Designing a miniprotein binder for a WG repeat-containing protein from Aphanizomenon flos-aquae

Target sequence: MLNTSFLNKEGKLIIPYQFDERMIAGVNQVFFEGLAGVLVNWKWGFINHQGTLLIPPQFENIIVFREGLAPVQINGKWGFIDKVGRFIISPKFDFAATFKEGLAPVRIGDKYRYINKQDKEVISPQFDYADRFNEGLAAVQVNGKWGYIRNPLQKY

Starting binder sequence: MKKNYRALVNLDGRIFFQTDSGKELRIYVPKSKYKTAEEAFKEHYEKYKDELKDVGVTRMDFRDYVFMLFP

Structure prediction before any mutation:
Amino acid sequence: MLNTSFLNKEGKLIIPYQFDERMIAGVNQVFFEGLAGVLVNWKWGFINHQGTLLIPPQFENIIVFREGLAPVQINGKWGFIDKVGRFIISPKFDFAATFKEGLAPVRIGDKYRYINKQDKEVISPQFDYADRFNEGLAAVQVNGKWGYIRNPLQKY
Amino acid sequence: MKKNYRALVNLDGRIFFQTDSGKELRIYVPKSKYKTAEEAFKEHYEKYKDELKDVGVTRMDFRDYVFMLFP
Repeated sequence: MLNTSFLNKEGKLIIPYQFDERMIAGVNQVFFEGLAGVLVNWKWGFINHQGTLLIPPQFENIIVFREGLAPVQINGKWGFIDKVGRFIISPKFDFAATFKEGLAPVRIGDKYRYINKQDKEVISPQFDYADRFNEGLAAVQVNGKWGYIRNPLQKY
Repeated sequence: MKKNYRALVNLDGRIFFQTDSGKELRIYVPKSKYKTAEEAFKEHYEKYKDELKDVGVTRMDFRDYVFMLFP
């Protein structure tokens, strides 16, 4: 049993698991929406601020929770989970970024598109690269050239 | 798609590739030096493109891995 141990006032371990030292950056570990990724035996899971393993190690790769969902990779494909580890959007993408402003850029093959949290394709597959929306705009690349698009979910 | 490697991406900027044959490649992206993931990708792809090719990481997949660092 390997632990980086901190005890609270009641004597309980705050961080009950030792992280994989090759990938652990204790000073650089970042909590998003109350959860942080941890690597245990080459699989990613998520812990809370108390060090509780809320989502057991099972993913090949993860990003972070934003807008209630996190992109995770299993069996070579990306999908999105909620904060209890349930797939809200099943693994099927070659890449997925986090949700921001209600949309996430996702890729199948060579083209990005944007989906909402119900897995609806809001902006059709057409981009060589698609960034997340920020302040109503997203940088996109088509045929090697960058431009911006507006978030169709937002009203002025 | 069948990849001959696995990739681990840590948000502190460490990217680790290991092939099925045991070959390893470690790339560090100092995130604070870059305004955008695209800048970081272009610099590190040009720096490591031969090593990435040797372990079987495509340009597109490497771009995705670098972009994971800027969530």

Every structure and outcome described here was computed, and none was measured in the laboratory.

Mutant 1. Asp64Phe, in the binder's second helix, was predicted to impair binding severely. Asp64 had lain against the target's Phe95, with a salt bridge to Arg107 and a hydrogen bond to Tyr112. A phenyl ring can form neither bond, which may explain why no reliable complex emerged. The starting binder remained the best design so far.

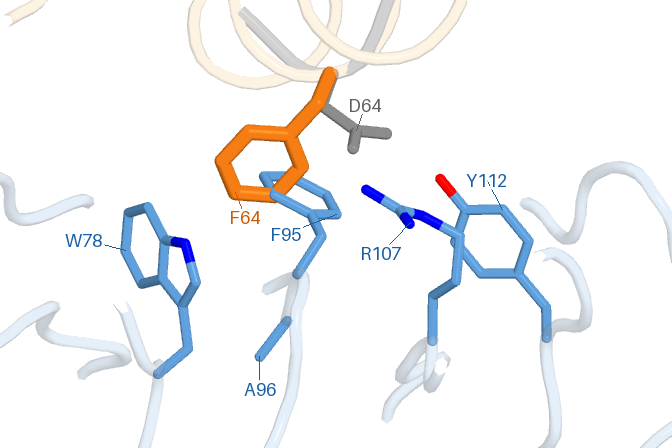
Asp64Phe overlaid on the earlier pose near target Phe95, Arg107 and Tyr112, with the old side chain gray, the new one orange and target residues blue. Throughout, dashed lines are the polar contacts of just the one model drawn; some don't hold up in repeat predictions, and the text doesn't count them.

Mutant 2. With Arg6Asn and Val9Ile in the first strand and Arg14Pro in the second, predicted affinity fell sharply. Arg6 had rested on the target's Trp42, Val9 had bonded through its backbone to Asn61, and Arg14 to the backbone of Arg22. Proline can disrupt a strand, but the model could not place this mutant with confidence, and no single mutation could be blamed.

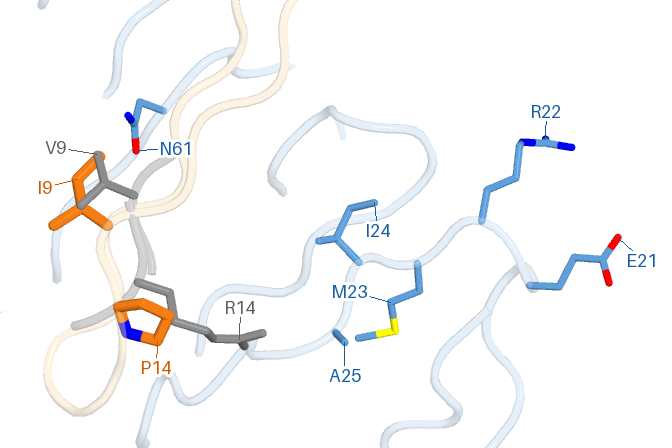
Arg14Pro and Val9Ile near target Arg22, Met23 and Asn61.

Mutant 3. Glu24Pro, in the third strand, made the binder far less likely to bind, by the model. Neither residue made a lasting target contact, yet the binder shifted and its Phe16 left the target's Trp42. Proline lacks a backbone NH and may have distorted the sheet that positions the contact residues.

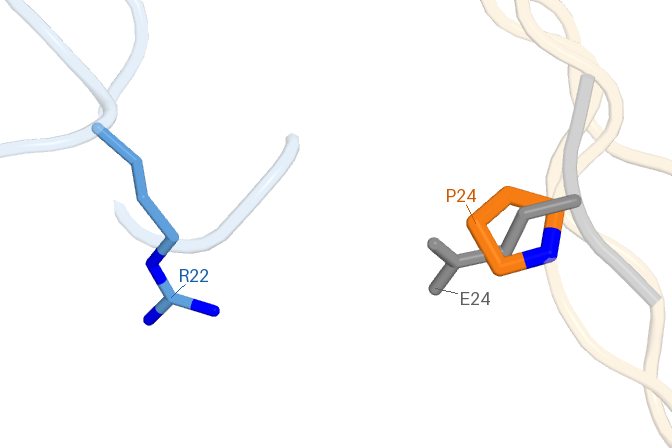
Glu24Pro with target Arg22.

Mutant 4. Leu8Arg in the first strand, with Phe16Tyr and Gln18Leu in the second, was predicted to diminish binding. All three new side chains lay against the target's Trp42, but Arg8, while still reaching Leu39, lost the contact Leu8 had made with Met23. A charge may suit this nonpolar patch poorly, although it was not tested alone.

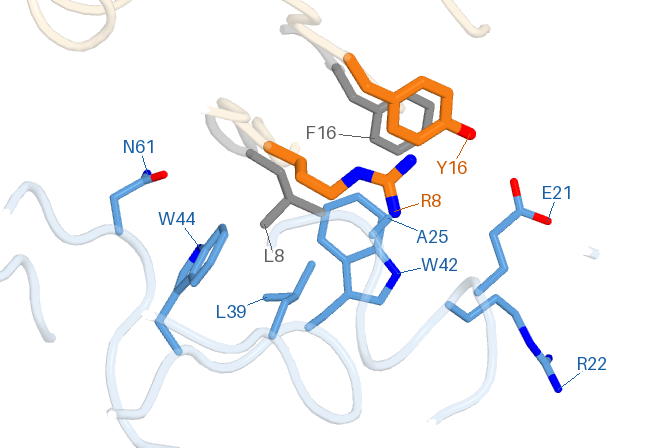
Leu8Arg and Phe16Tyr near target Leu39, Trp42 and Trp44.

Mutant 5. Predicted affinity increased with Phe67Asp, in the second helix. Phe67 had simply leaned on the target's Tyr129. Aspartate kept that contact and added a hydrogen bond to Tyr129, contact with Phe95 and a salt bridge with Arg132. These gains apparently outweighed the like charge of nearby target Asp131 and the loss of two links, from binder Asp61 to Arg107 and from binder Asp64 to Tyr112. This became the best design so far.

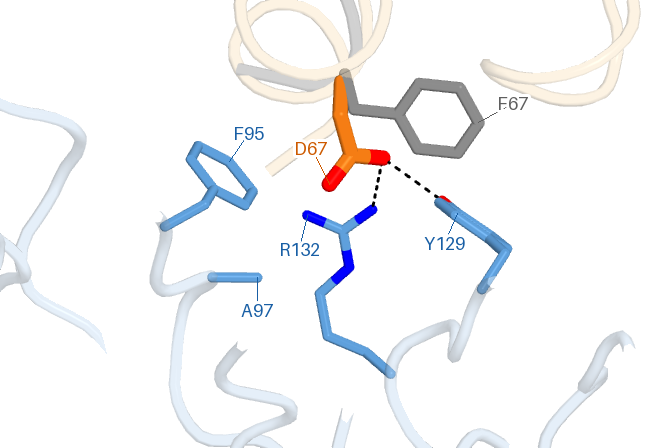
Phe67Asp among target Phe95, Tyr129 and Arg132.

Mutant 6. Arg14His, Ala37Leu in the first helix and Asp64Pro together were predicted to impair binding greatly. His14 lost a marginal contact with the target's Ile24, and Leu37 settled against Tyr129. Pro64 still touched Phe95 but gave up the Arg107 salt bridge and could have bent the helix. The binder shifted, separating its Arg63 from Gln141 and its Asp67 from the Tyr129 ring.

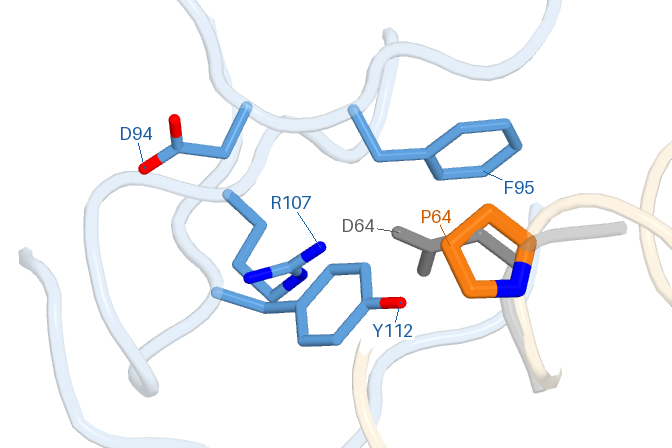
Asp64Pro near target Phe95, Arg107 and Tyr112.

Mutant 7. Arg63Met, in the second helix, left predicted affinity essentially unchanged and was not kept. Methionine lay against the target's Tyr129 as arginine had, but made no hydrogen bond to Gln141. That bond therefore seemed dispensable when a flexible side chain still covered the ring.

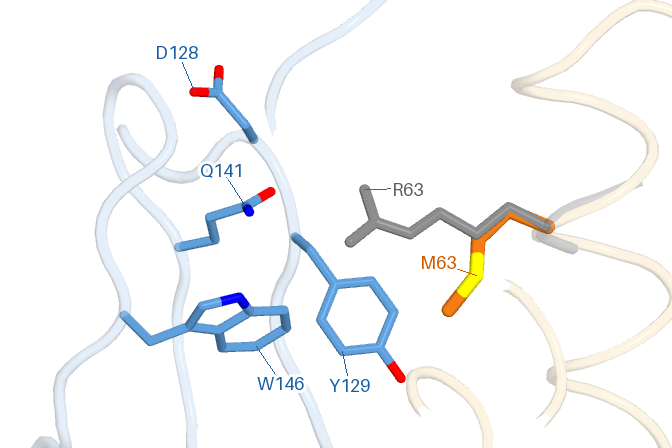
Arg63Met beside target Tyr129 and Gln141.

Mutant 8. Met60Gln, also in the second helix, was predicted to improve binding. Methionine had touched the target's Arg107 and Asp110, whereas glutamine touched only Arg107. No new bond accounted for the gain, though a polar amide may suit these charged surroundings better. The mutation joined Phe67Asp in the best design so far.

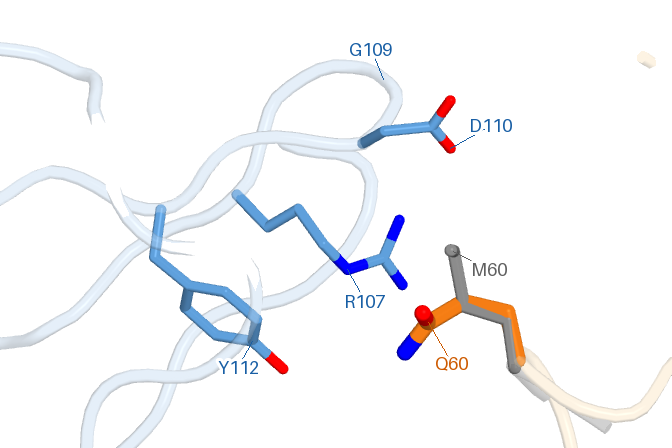
Met60Gln near target Arg107 and Asp110.

Mutant 9. With Arg63Tyr, predicted affinity dropped steeply. Tyrosine gave up the bond to the target's Gln141 but touched Tyr112, Tyr129, Ala130 and Trp146, and bonded to the Ala130 backbone. The binder moved and gained further contacts, while its Asp67 lost hold of Phe95 and Tyr129. The rigid ring seemed to have won its contacts at the expense of a better arrangement.

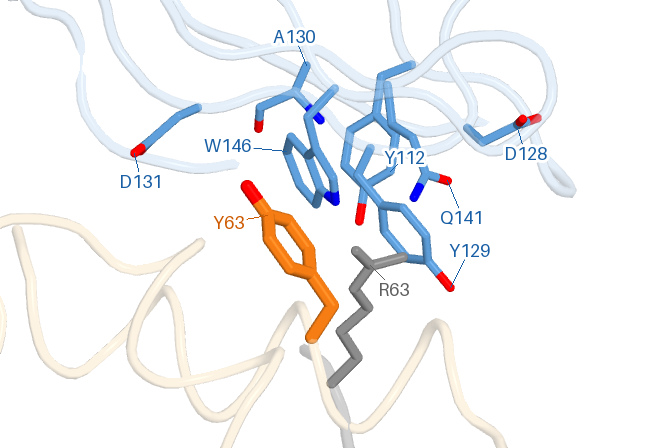
Arg63Tyr among target Tyr112, Tyr129, Ala130 and Trp146.

Mutant 10. Ala7Gln, Leu8Thr and Asn10Met, all in the first strand, were predicted to boost binding. Gln7 hydrogen-bonded to the target's Asn61, as the alanine backbone had. Thr8 retained Leu39 and Trp42 but released Ile24. Met10 lay against Ile24 and Trp44, whereas asparagine had only grazed Asn28. Better cover of this nonpolar surface was a plausible cause, but the contributions were not separated. All three entered the best design so far.

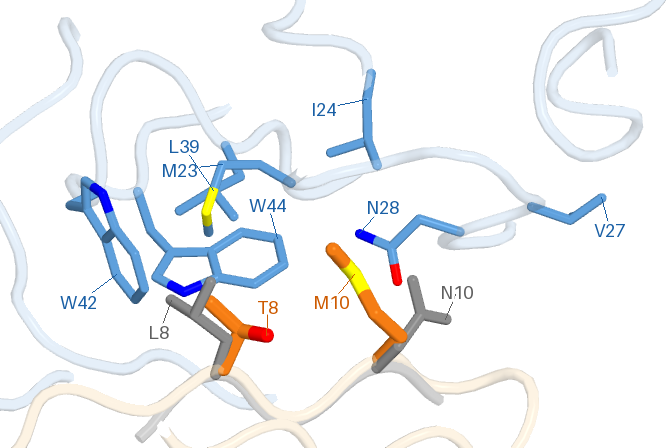
Asn10Met and Leu8Thr near target Ile24, Leu39, Trp42 and Trp44.

Mutant 11. The combination of Leu11Asn, Arg14Trp and Asp64Trp was much less likely to bind, by the model, and gave no dependable pose. Leu11, in a loop, had bonded through its backbone to the target's Asn28, while Arg14 had no regular partner. Tryptophan at 64 could not preserve the Arg107 salt bridge, echoing mutant 1, although the other mutations may have contributed.

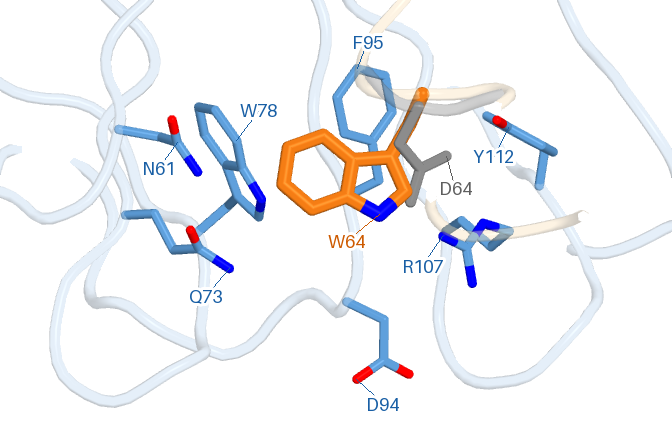
Asp64Trp overlaid on the earlier pose near target Trp78, Phe95 and Arg107.

Mutant 12. Predicted affinity decreased with Leu11Met, Glu38Leu and Gln60Met. Position 11 exchanged its backbone bond to the target's Asn28 for contact with Val64, and Leu38, in the first helix, touched Trp146 as glutamate had. Met60 regained Asp110, while binder Arg63 lost Gln141 and approached the like-charged Arg107. Reversing the mutation of mutant 8 probably explained part of the decline.

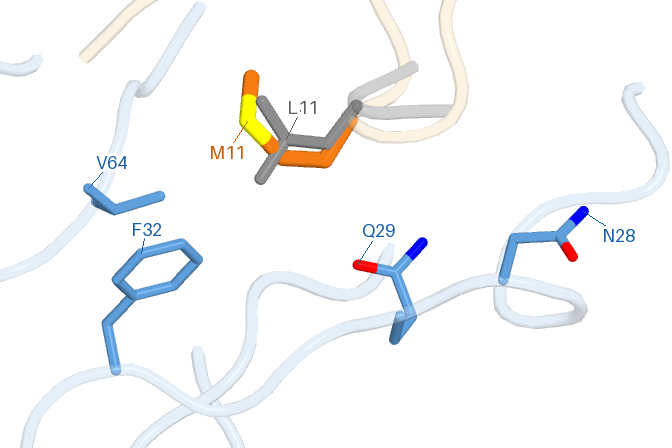
Leu11Met near target Asn28 and Val64.

Mutant 13. Met68Leu, in the second helix, made no appreciable difference to predicted binding and was not adopted. Leucine occupied the same site among the target's Asn61, Ile63, Trp78 and Phe95, suggesting that either nonpolar side chain served. Binder Arg63 lost its Gln141 bond, again at no evident cost.

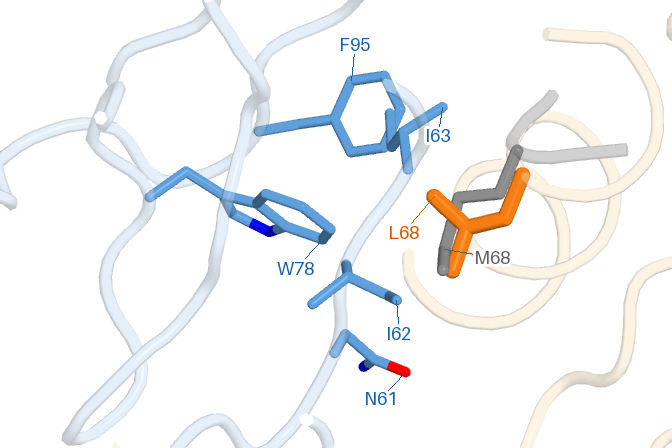
Met68Leu among target Asn61, Ile63, Trp78 and Phe95.

Mutant 14. Predicted affinity held about level with Ala37Ile. Alanine had made no consistent contact, and isoleucine only brushed the target's Tyr129, Asp131 and Arg132. New hydrogen bonds elsewhere, from binder Asp12 to Asn28 and from the Asp67 backbone to Arg132, brought no clear benefit. Alanine was retained.

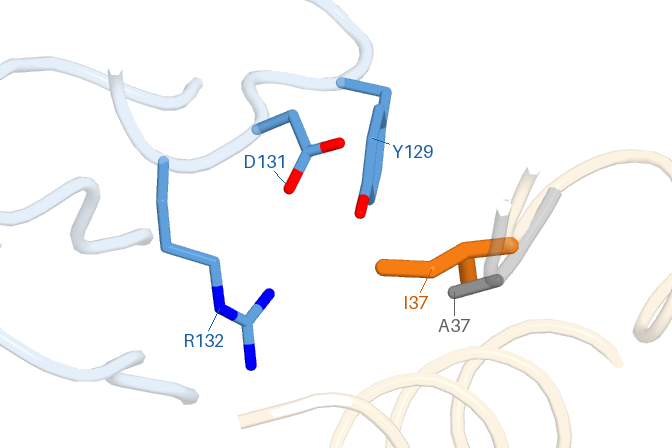
Ala37Ile near target Tyr129, Asp131 and Arg132.

Mutant 15. Ala37Met, Asp64Phe and Asp67Ile were predicted to diminish binding drastically, and no credible complex was found. Ala37 had contributed no stable contact, but the other mutations removed the carboxylates paired with the target's Arg107 and Arg132. Asp64Phe alone had been very damaging in the starting binder and may have sufficed here.

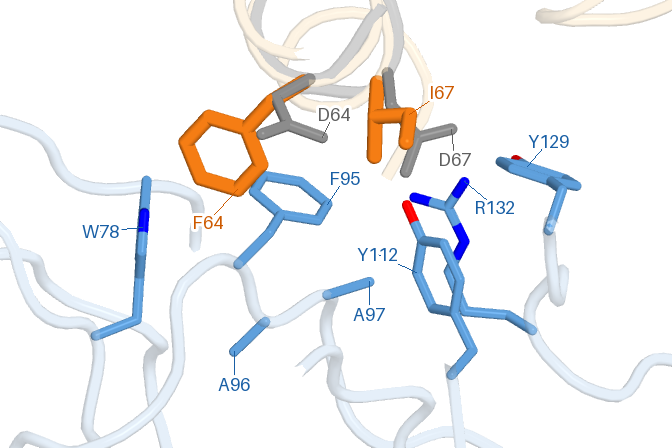
Asp67Ile and Asp64Phe overlaid on the earlier pose near target Phe95, Tyr129 and Arg132.

Mutant 16. Met1Gln was about neutral for predicted affinity and was not carried forward. Neither residue at the binder's amino terminus engaged the target steadily, so there was probably little to gain or lose.

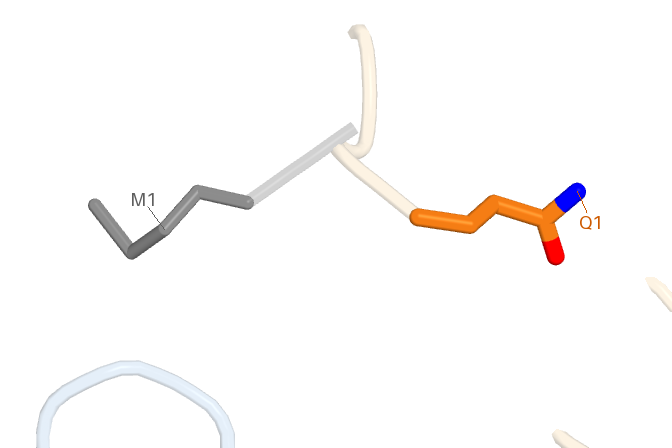
Met1Gln, with the old binder overlaid on the new pose and no target residue close enough to draw.

Mutant 17. Gln18Glu, Asp64Ser and Pro71Ala lowered predicted affinity markedly. Glu18 stayed on the target's Trp42, and the terminal Ala71 traded contact with Val64 for a backbone bond to Arg132. Ser64 touched Phe95 without pairing with Arg107, hinting that a small polar group could not replace the charge. The binder also lost the contacts of Thr8 with Leu39, Phe16 with Trp42 and Arg63 with Gln141.

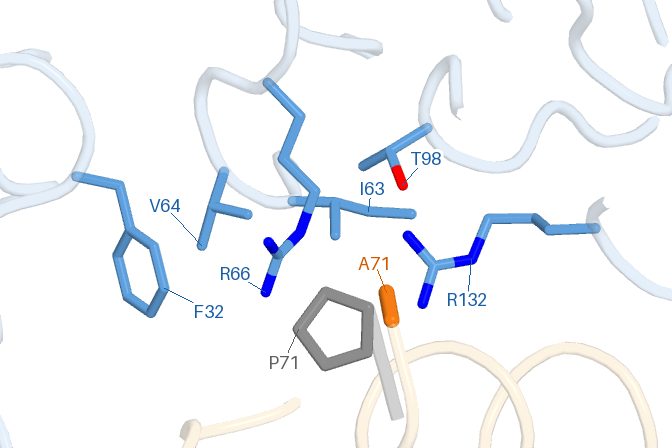
Pro71Ala near target Val64 and Arg132.

Mutant 18. Met1Thr, Arg6Leu and Arg63Trp were predicted to impair binding strongly. Position 1 remained unengaged, while Leu6 lost the target's Trp42, as did binder Thr8 and Gln18. Trp63 gave up the Gln141 bond and spread across Tyr112, Tyr129, Asp131 and Trp146. As in mutant 9, an aromatic ring here accompanied losses elsewhere, though Arg6Leu may have shared responsibility.

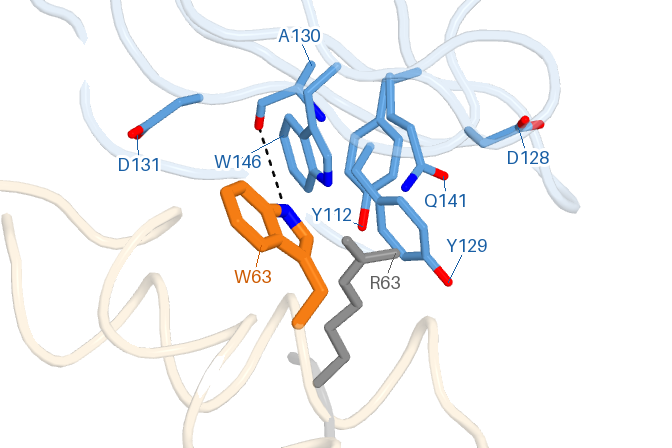
Arg63Trp among target Tyr112, Tyr129, Asp131 and Trp146.

The best design overall was mutant 10, carrying Ala7Gln, Leu8Thr, Asn10Met, Met60Gln and Phe67Asp. Its predicted affinity was far above that of the starting binder, and its interface was modelled with confidence.

Final binder sequence: MKKNYRQTVMLDGRIFFQTDSGKELRIYVPKSKYKTAEEAFKEHYEKYKDELKDVGVTRQDFRDYVDMLFP

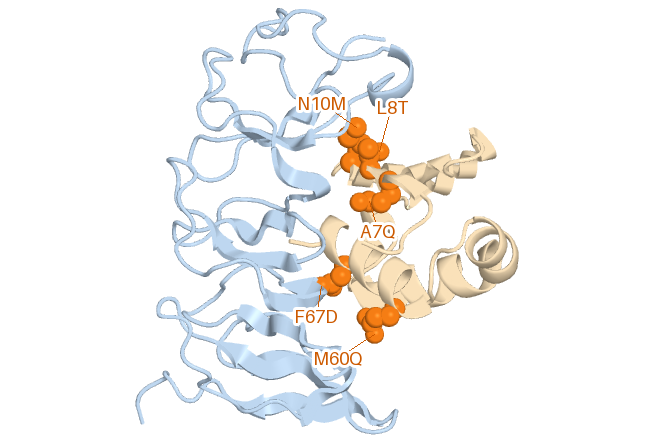
The final complex, with the target pale blue, the binder pale orange and side chains that differ from the start shown as orange spheres.

Against this target, the predictions favored a binder helix with aspartates at 64 and 67, paired with the target's Arg107 and Arg132 on either side of Phe95. Every mutant that replaced Asp64 fared far worse. They also favored glutamine over methionine at 60, a flexible arginine or methionine at 63 against target Tyr129, and methionine or leucine at 68 beside target Ile63, Trp78 and Phe95.

On the binder's sheet, the favored arrangement covered the target's Trp42 with Arg6, Thr8, Phe16 and Gln18, bonded Gln7 to Asn61, and laid the nonpolar Met10 on Ile24 and Trp44. The predictions argued against aromatic rings at 63 or 64, proline within strands or helices and, less certainly, a positive charge at 8. Additional contacts did not help when they came at the cost of those already holding the helix and sheet in place.